Researcher: The target is an HTH araC/xylS-type domain-containing protein from Actinomycetes.
Target sequence: MQPVVVCGTCELPAGAWMKEPATLAPLLEWINERLGEPVTVESLAAHAGISPRTLARRFADQLGTSPGQWLLAQRIATARDLLASSDLPLDAVARRVGLSSATNLRRRFLTIVGTTPGAYRRAFRDRS
Starting nanobody, the first reference: EVQLVESGGGLVQAGGSLRLSCVASGIIYGGLIMAWYRQPPGNERDWVATILIGGPNYADSVKGRFTVSRDNAKNTLYLQMNSLEPEDTATYYCWDFHRNIWGQGTLVTVSS
All structures and binding effects discussed here are computed, the latter from a model's interface score, and none is measured.

Researcher: Numbering runs sequentially along each chain. The first trial pairs L32V in CDR1 with H98N in CDR3. What happens?

Modeller: Predicted affinity is lower, so the reference stays. In the reference, the binder's L32 packs against the target's I76, A77, R80 and I112. V32 keeps A77 and I112 and adds A73, but loses the other two. H98 hydrogen-bonds to the target's D81 and, through its backbone, to Q74; N98 keeps only packing on A77. The shorter valine and the lost polar contacts probably both matter, though the trial can't separate them.

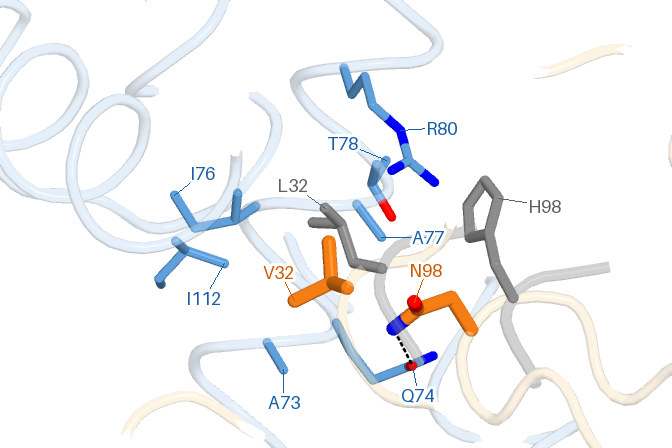
L32V and H98N, with the old side chains in gray, the new ones in orange and the target's A73, Q74, I76, A77, T78, R80 and I112 in blue. The close-ups each come from a single predicted structure, whose polar contacts are dashed; some don't hold up in repeat predictions, and the text doesn't count them.

Researcher: Next, I53V in CDR2 with R99I in CDR3. R99 forms a salt bridge with the target's D81, and I53 packs on A73 and I112. What do these edits do?

Modeller: Predicted binding is improved, and both edits carry forward into the new reference. V53 still packs on the target's I112 but not A73, while I99 has no steady target contact. The binder's Y29 now packs on the target's Y120. The contacts don't really explain the gain, since a salt bridge disappears. They do suggest that R99's charge pairing is dispensable in this setting.

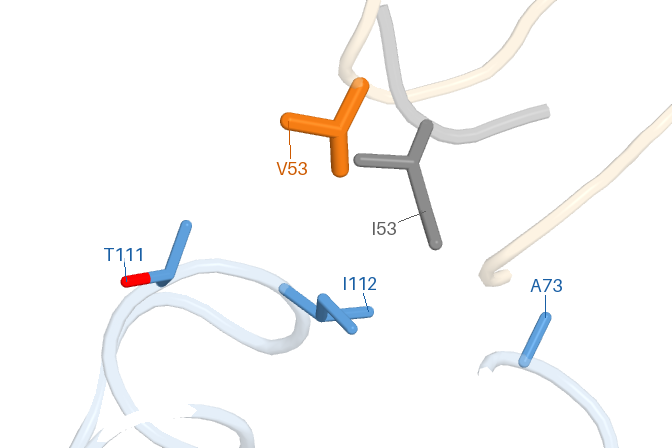
I53V, shown with the target's A73, T111 and I112.

Researcher: Now V53L in CDR2 and H98F in CDR3. Leucine is a little larger than valine, and phenylalanine swaps a polar ring for a greasy one. How does the pair fare?

Modeller: There is a large predicted loss, and the reference is kept. The model no longer places the binder with confidence, so the new contacts can't be read. What is at stake is clearer: H98 hydrogen-bonds to the target's D81 and packs on A77 and T78. Phenylalanine can't make a side-chain hydrogen bond, a likely part of the problem, but V53L may contribute too.

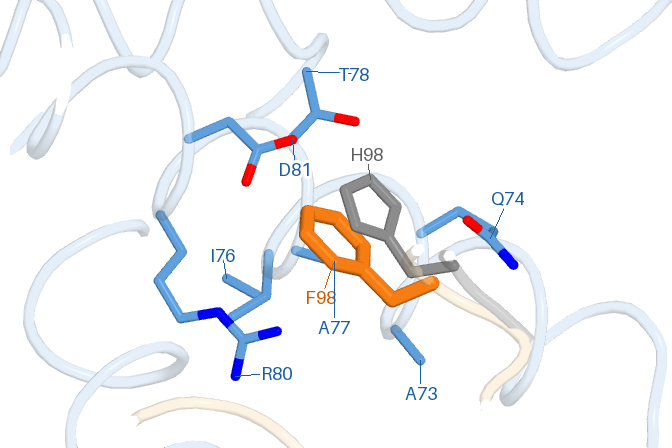
H98F, with the variant laid onto the earlier design's pose, near the target's A73, Q74, I76, A77, T78, R80 and D81.

Researcher: The next trial joins G30L in CDR1 to L52S in CDR2. G30 uses its backbone to hydrogen-bond the target's R80, and L52 packs on Q69. Does either contact survive?

Modeller: Predicted affinity is lower, and neither edit is kept. The backbone bond from position 30 to R80 does survive, as a side-chain change allows. S52, however, makes only glancing contact with the target's T65 and Q69. The binder also shifts, and its I33 gains packing on W70. Serine's small, polar side chain offers less to pack with, which may explain some of the loss; L30's share is unknown.

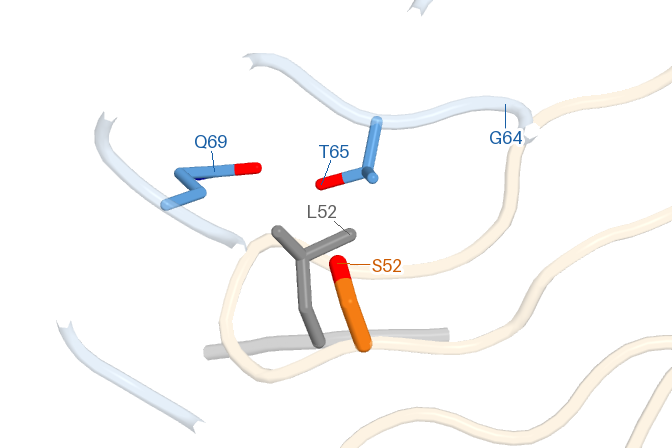
L52S beside the target's G64, T65 and Q69.

Researcher: Consider I28D and Y29F, both in CDR1. I28 packs on the target's Y120, F124 and R127, and Y29 on T115 and Y120. What does the trial predict?

Modeller: Predicted binding is essentially unchanged, so the reference stands. D28 gives up that packing but forms a salt bridge with the target's R127, a natural match of opposite charges. F29 loses its earlier packing and lies only loosely near R80. I33 also picks up W70. The new salt bridge may offset the lost packing, but the pair shows only the net effect.

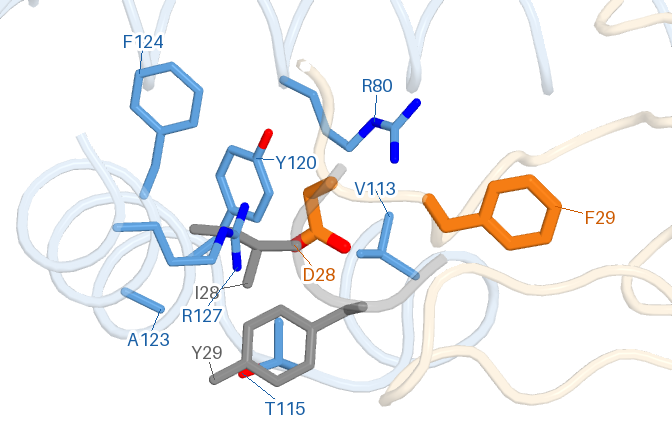
I28D and Y29F, with the target's R80, V113, T115, Y120, A123, F124 and R127.

Researcher: What about L32F in CDR1 with G54P in CDR2? Leucine 32 sits among the target's A73, I76, A77, R80, I112 and V113, whereas G54 hardly meets Q69.

Modeller: This brings a predicted loss, and the reference is unchanged. F32 still packs on A77, R80, I112 and V113, but no longer on A73 or I76. P54 has the same slight contact with Q69 as before. The pose moves, and Y29 loses Y120. The bulkier ring may suit this pocket less well than leucine, although the proline can't be cleared of blame.

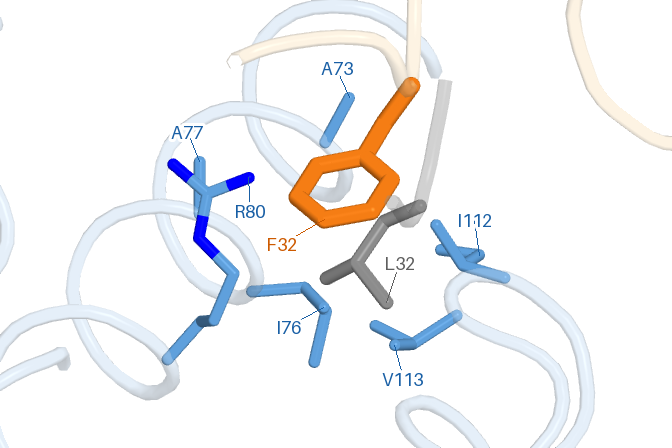
L32F among the target's A73, I76, A77, R80, I112 and V113.

Researcher: Y29F returns, this time with G26N, also in CDR1. G26 has no steady target contact. Does the new pairing matter?

Modeller: No clear change in predicted affinity, and the reference remains. N26 also makes no steady contact. F29 loses its packing on the target's T115 and Y120, while its backbone hydrogen-bonds to R80 in a shifted pose. I33 gains W70. Twice now, the predictions tolerate loss of the hydroxyl at position 29, each time alongside another edit.

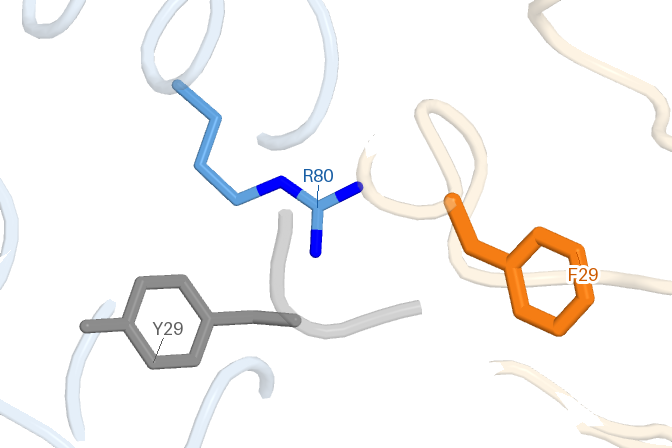
Y29F near the target's R80, with the old binder laid onto the new pose.

Researcher: The next trial makes two CDR3 edits, I99Y and N100D. Neither starting residue has a steady target contact. Does anything new form?

Modeller: Predicted binding is improved, and both edits join the reference. Y99 hydrogen-bonds to the target's D81 and packs against it; D100 still touches nothing steadily. I33 gains packing on W70, while L32 loses R80. The tyrosine's new contact is the likeliest source of the gain, because it can pack and hydrogen-bond at once, but D100 could still act indirectly.

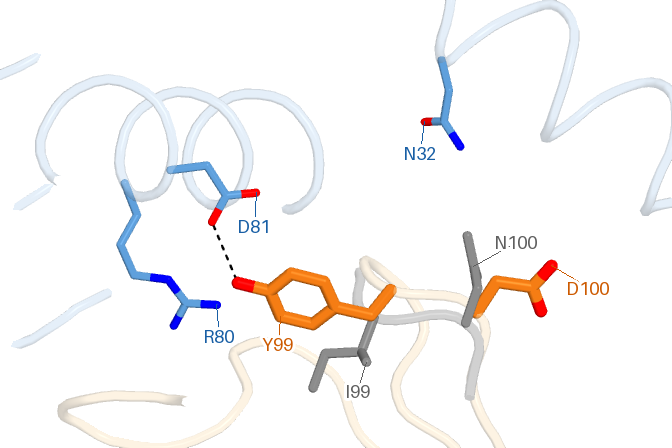
I99Y and N100D, with the target's N32, R80 and D81.

Researcher: Now I33T in CDR1 and V53I in CDR2. I33 packs on the target's W70 and A73, and V53 on I112. How do the predictions respond?

Modeller: Predicted affinity is lower, and the reference holds. T33 loses W70 and barely meets A73. I53 keeps I112 and adds L72, so that side looks no poorer. The binder shifts as well. Threonine is more polar than isoleucine, a plausible handicap beside tryptophan and alanine, though the two edits aren't tested apart.

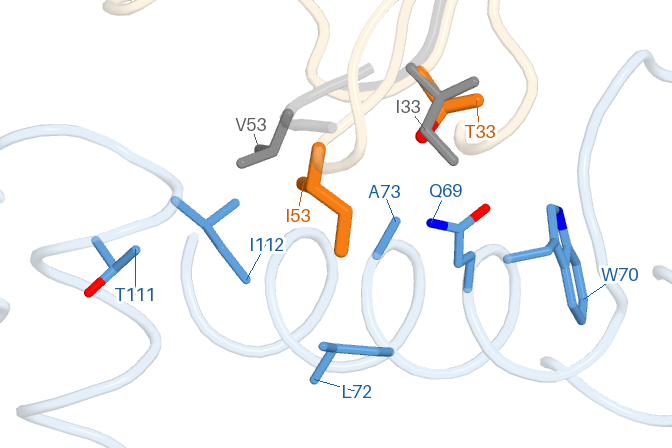
I33T and V53I, shown with the target's Q69, W70, L72, A73, T111 and I112.

Researcher: Trial ten combines T50S in CDR2 with another H98F in CDR3. T50's side chain hydrogen-bonds to the backbone of the target's L63 and packs on G64. What follows?

Modeller: Predicted binding is much reduced; the reference is retained. No trustworthy pose emerges, so the fate of each contact is unknown. In the reference, H98 hydrogen-bonds to the target's Q74 and D81, and phenylalanine can't replace those bonds. That probably hurts. Serine keeps a hydroxyl but lacks threonine's methyl group, and its effect remains unresolved.

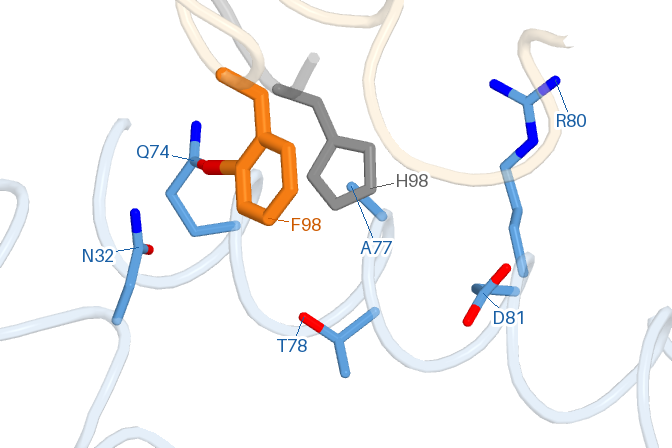
H98F, with the target's N32, Q74, A77, T78, R80 and D81.

Researcher: Next come two tryptophans, Y29W in CDR1 and V53W in CDR2. Y29 now packs on the target's V113, T115 and Y120. Is there room for both?

Modeller: Predicted affinity is about the same, so neither is adopted. W29 keeps only Y120, while W53 packs on the target's Q69 and A73 as well as I112. L32 regains R80, and the binder's W102 reaches A16. Extra surface at position 53 may balance what is lost at 29, and the predictions at least accommodate both large rings.

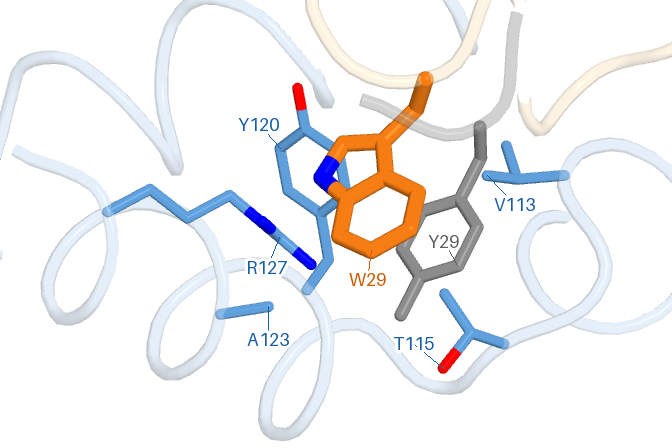
Y29W, with the target's V113, T115, Y120, A123 and R127.

Researcher: T50S comes back with a new partner, Y99N in CDR3. Y99 both packs on and hydrogen-bonds to the target's D81. What does this trial give?

Modeller: A large predicted loss, leaving the reference in place. Again the pose is too uncertain for its contacts to be read. Asparagine is polar but lacks the tyrosine's aromatic ring, so weaker packing at D81 is a reasonable suspicion. T50S has now accompanied two heavy losses, each with a disruptive-looking partner, so its own cost is still unproven.

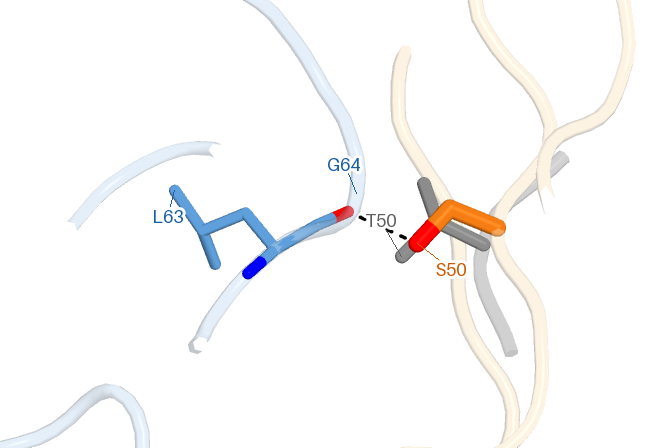
T50S, beside the target's L63 and G64.

Researcher: Now Y29P and L32A, both in CDR1. L32 packs on the target's I76, A77, I112 and V113. What happens when both side chains shrink?

Modeller: Predicted binding falls sharply, and the edits are dropped. The model can't settle on a reliable placement. Alanine has far less greasy surface than leucine, and proline lacks the aromatic ring of Y29, so lost packing is the likely cause. How much belongs to each position can't be said.

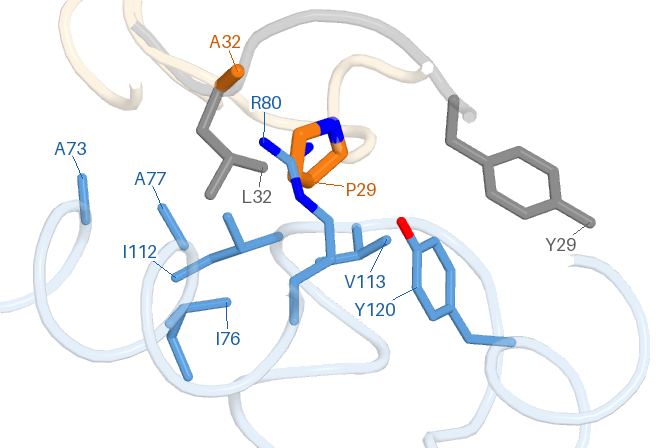
Y29P and L32A, with the variant laid onto the earlier design's pose, near the target's A73, I76, A77, R80, I112, V113 and Y120.

Researcher: The next pair is N57Y in CDR2 and H98T in CDR3. N57's side chain hydrogen-bonds to the backbone of the target's G64. Can the interface absorb these edits?

Modeller: Not according to the model: predicted affinity is much lower, and the reference stays. The binder's position becomes uncertain. Threonine can still hydrogen-bond, but it is smaller than histidine and has no ring to pack on the target's A77 and T78. That may contribute, as may the bulk of Y57 next to G64.

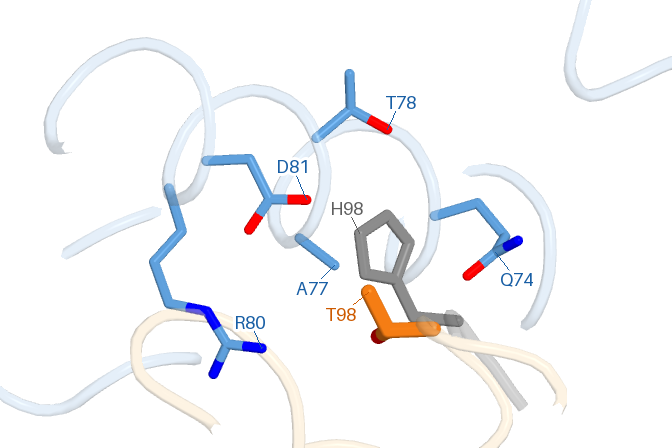
H98T, with the variant laid onto the earlier design's pose, near the target's Q74, A77, T78, R80 and D81.

Researcher: What about I33L in CDR1 with T50P in CDR2? The first keeps a greasy side chain, and the second removes a hydroxyl.

Modeller: There is a large predicted loss, so both are set aside. P50 still packs on the target's G64 but loses the hydrogen bond to L63's backbone, which its side chain can't make. L33 trades W70 for A77. The pose shifts too: G30 loses its backbone bond to R80, and L32 loses I76 and A77. The missing hydroxyl is one likely cause among several changes.

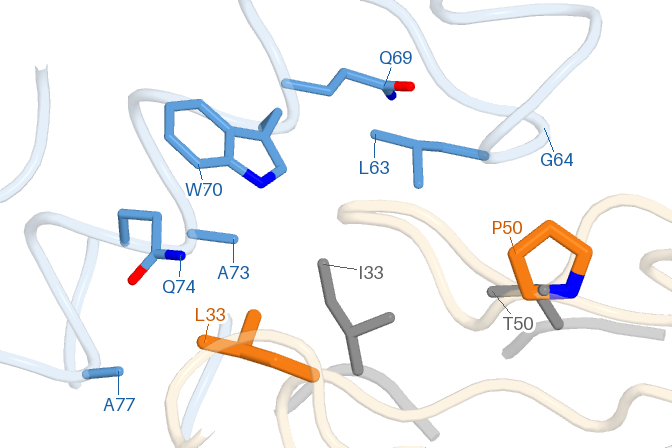
I33L and T50P, with the target's L63, G64, Q69, W70, A73, Q74 and A77.

Researcher: Two acidic residues come next, L32D in CDR1 and Y99E in CDR3. Where do their charges land?

Modeller: The model gives no dependable placement, and predicted binding is much reduced. The reference stands. In its pose, position 32 faces the target's greasy I76, A77, I112 and V113, a poor setting for a charge, while position 99 faces the negatively charged D81, which should repel glutamate. Either mismatch could be costly.

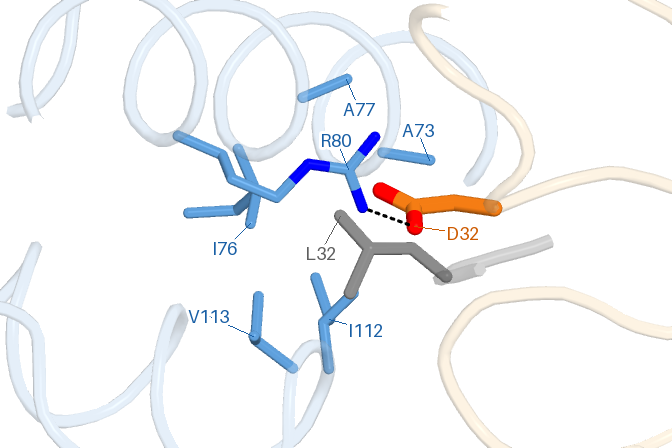
L32D among the target's A73, I76, A77, R80, I112 and V113.

Researcher: Now Y29H in CDR1 with L52N in CDR2. Could polar side chains do the work here?

Modeller: Predicted affinity is lower, and the reference is kept. N52 exchanges its packing on the target's Q69 for hydrogen bonds to T65 and Q69. H29 still packs on Y120 but loses V113 and T115. The added hydrogen bonds apparently don't make up for the lost packing, though the loss can't be assigned to one edit.

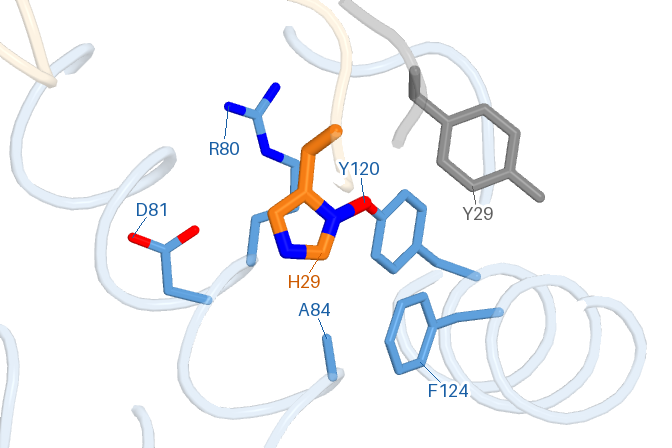
Y29H, with the old binder laid onto the new pose, near the target's R80, D81, A84, Y120 and F124.

Researcher: The next trial has V53Y in CDR2 and F97M in CDR3. V53 packs only on the target's I112, and F97 on L63 and W70. What changes?

Modeller: Predicted binding is improved, and both edits enter the reference. Y53 packs on the target's Q69, L72 and A73 as well as I112. M97 keeps L63, gives up W70 and gains a backbone hydrogen bond to Q74. L32 also regains R80. The larger aromatic surface at 53 is a likely contributor, with M97's share unresolved.

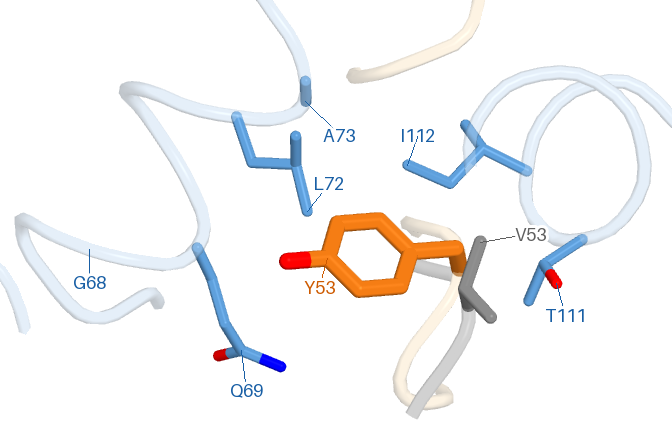
V53Y, with the target's G68, Q69, L72, A73, T111 and I112.

Researcher: Y29F appears again, now with Y99K in CDR3. Lysine's positive charge would face the target's D81. Does that help?

Modeller: Predicted affinity is lower, and the reference remains. K99 does form a salt bridge with D81, replacing the tyrosine's hydrogen bond and packing. F29 loses all steady contact, I28 loses R127 and L32 loses V113. M97 regains W70 but loses its backbone bond to Q74. Charge pairing alone seems not to replace what Y99 offers, although F29 may share the cost.

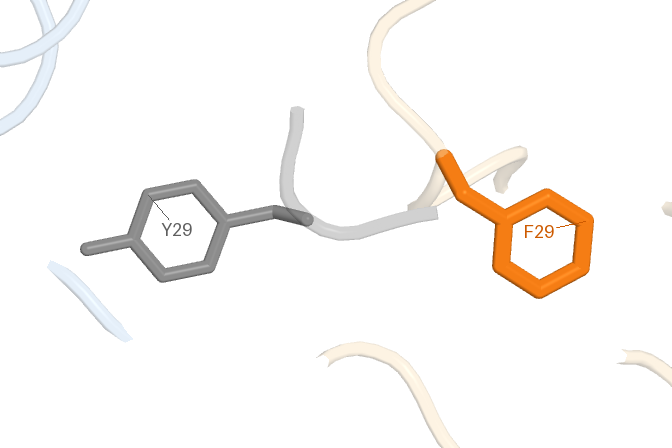
Y29F, with the old binder laid onto the new pose and no target residue close enough to be drawn.

Researcher: Which design is best overall, and how does it differ from the start?

Modeller: It is the reference from the trial of V53Y and F97M. Compared with the start it carries I53Y, F97M, R99Y and N100D, and its predicted affinity is much higher.
Final design: EVQLVESGGGLVQAGGSLRLSCVASGIIYGGLIMAWYRQPPGNERDWVATILYGGPNYADSVKGRFTVSRDNAKNTLYLQMNSLEPEDTATYYCWDMHYDIWGQGTLVTVSS

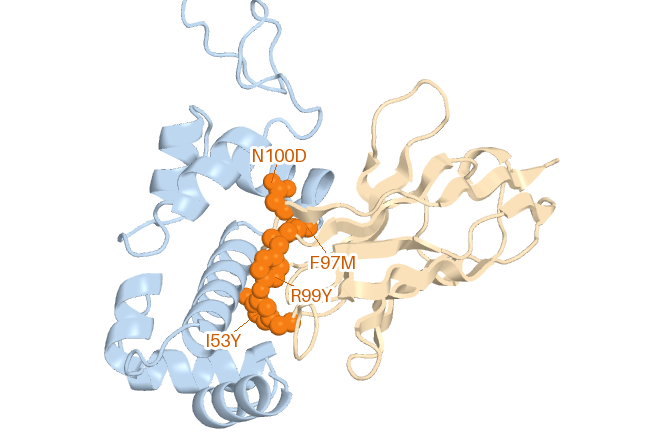
The whole final complex, with the target in pale blue, the binder in pale orange and the side chains that differ from the start as orange spheres.

Researcher: So what does this target want from a binder?

Modeller: The predictions favor a greasy CDR1 core. Leucine at 32 suits the target's I76, A77 and I112: valine, phenylalanine, alanine and aspartate all come with losses, always beside another edit. Isoleucine at 33 belongs against W70 and A73. Position 29 accepts phenylalanine or tryptophan in some pairings, while proline and histidine appear only in losing ones.

In CDR2, the predictions favor tyrosine at 53 for broad packing, leucine at 52 over small polar residues, and T50 and N57 for their bonds to the backbone of L63 and G64.

In CDR3, they favor H98, which reaches Q74 and D81, and tyrosine at 99, which packs on D81 and hydrogen-bonds to it. The things to avoid are acid at 99, charge at 32 and the loss of H98's polar contacts. Because every trial joins two edits, these remain leanings, not proven single-residue effects.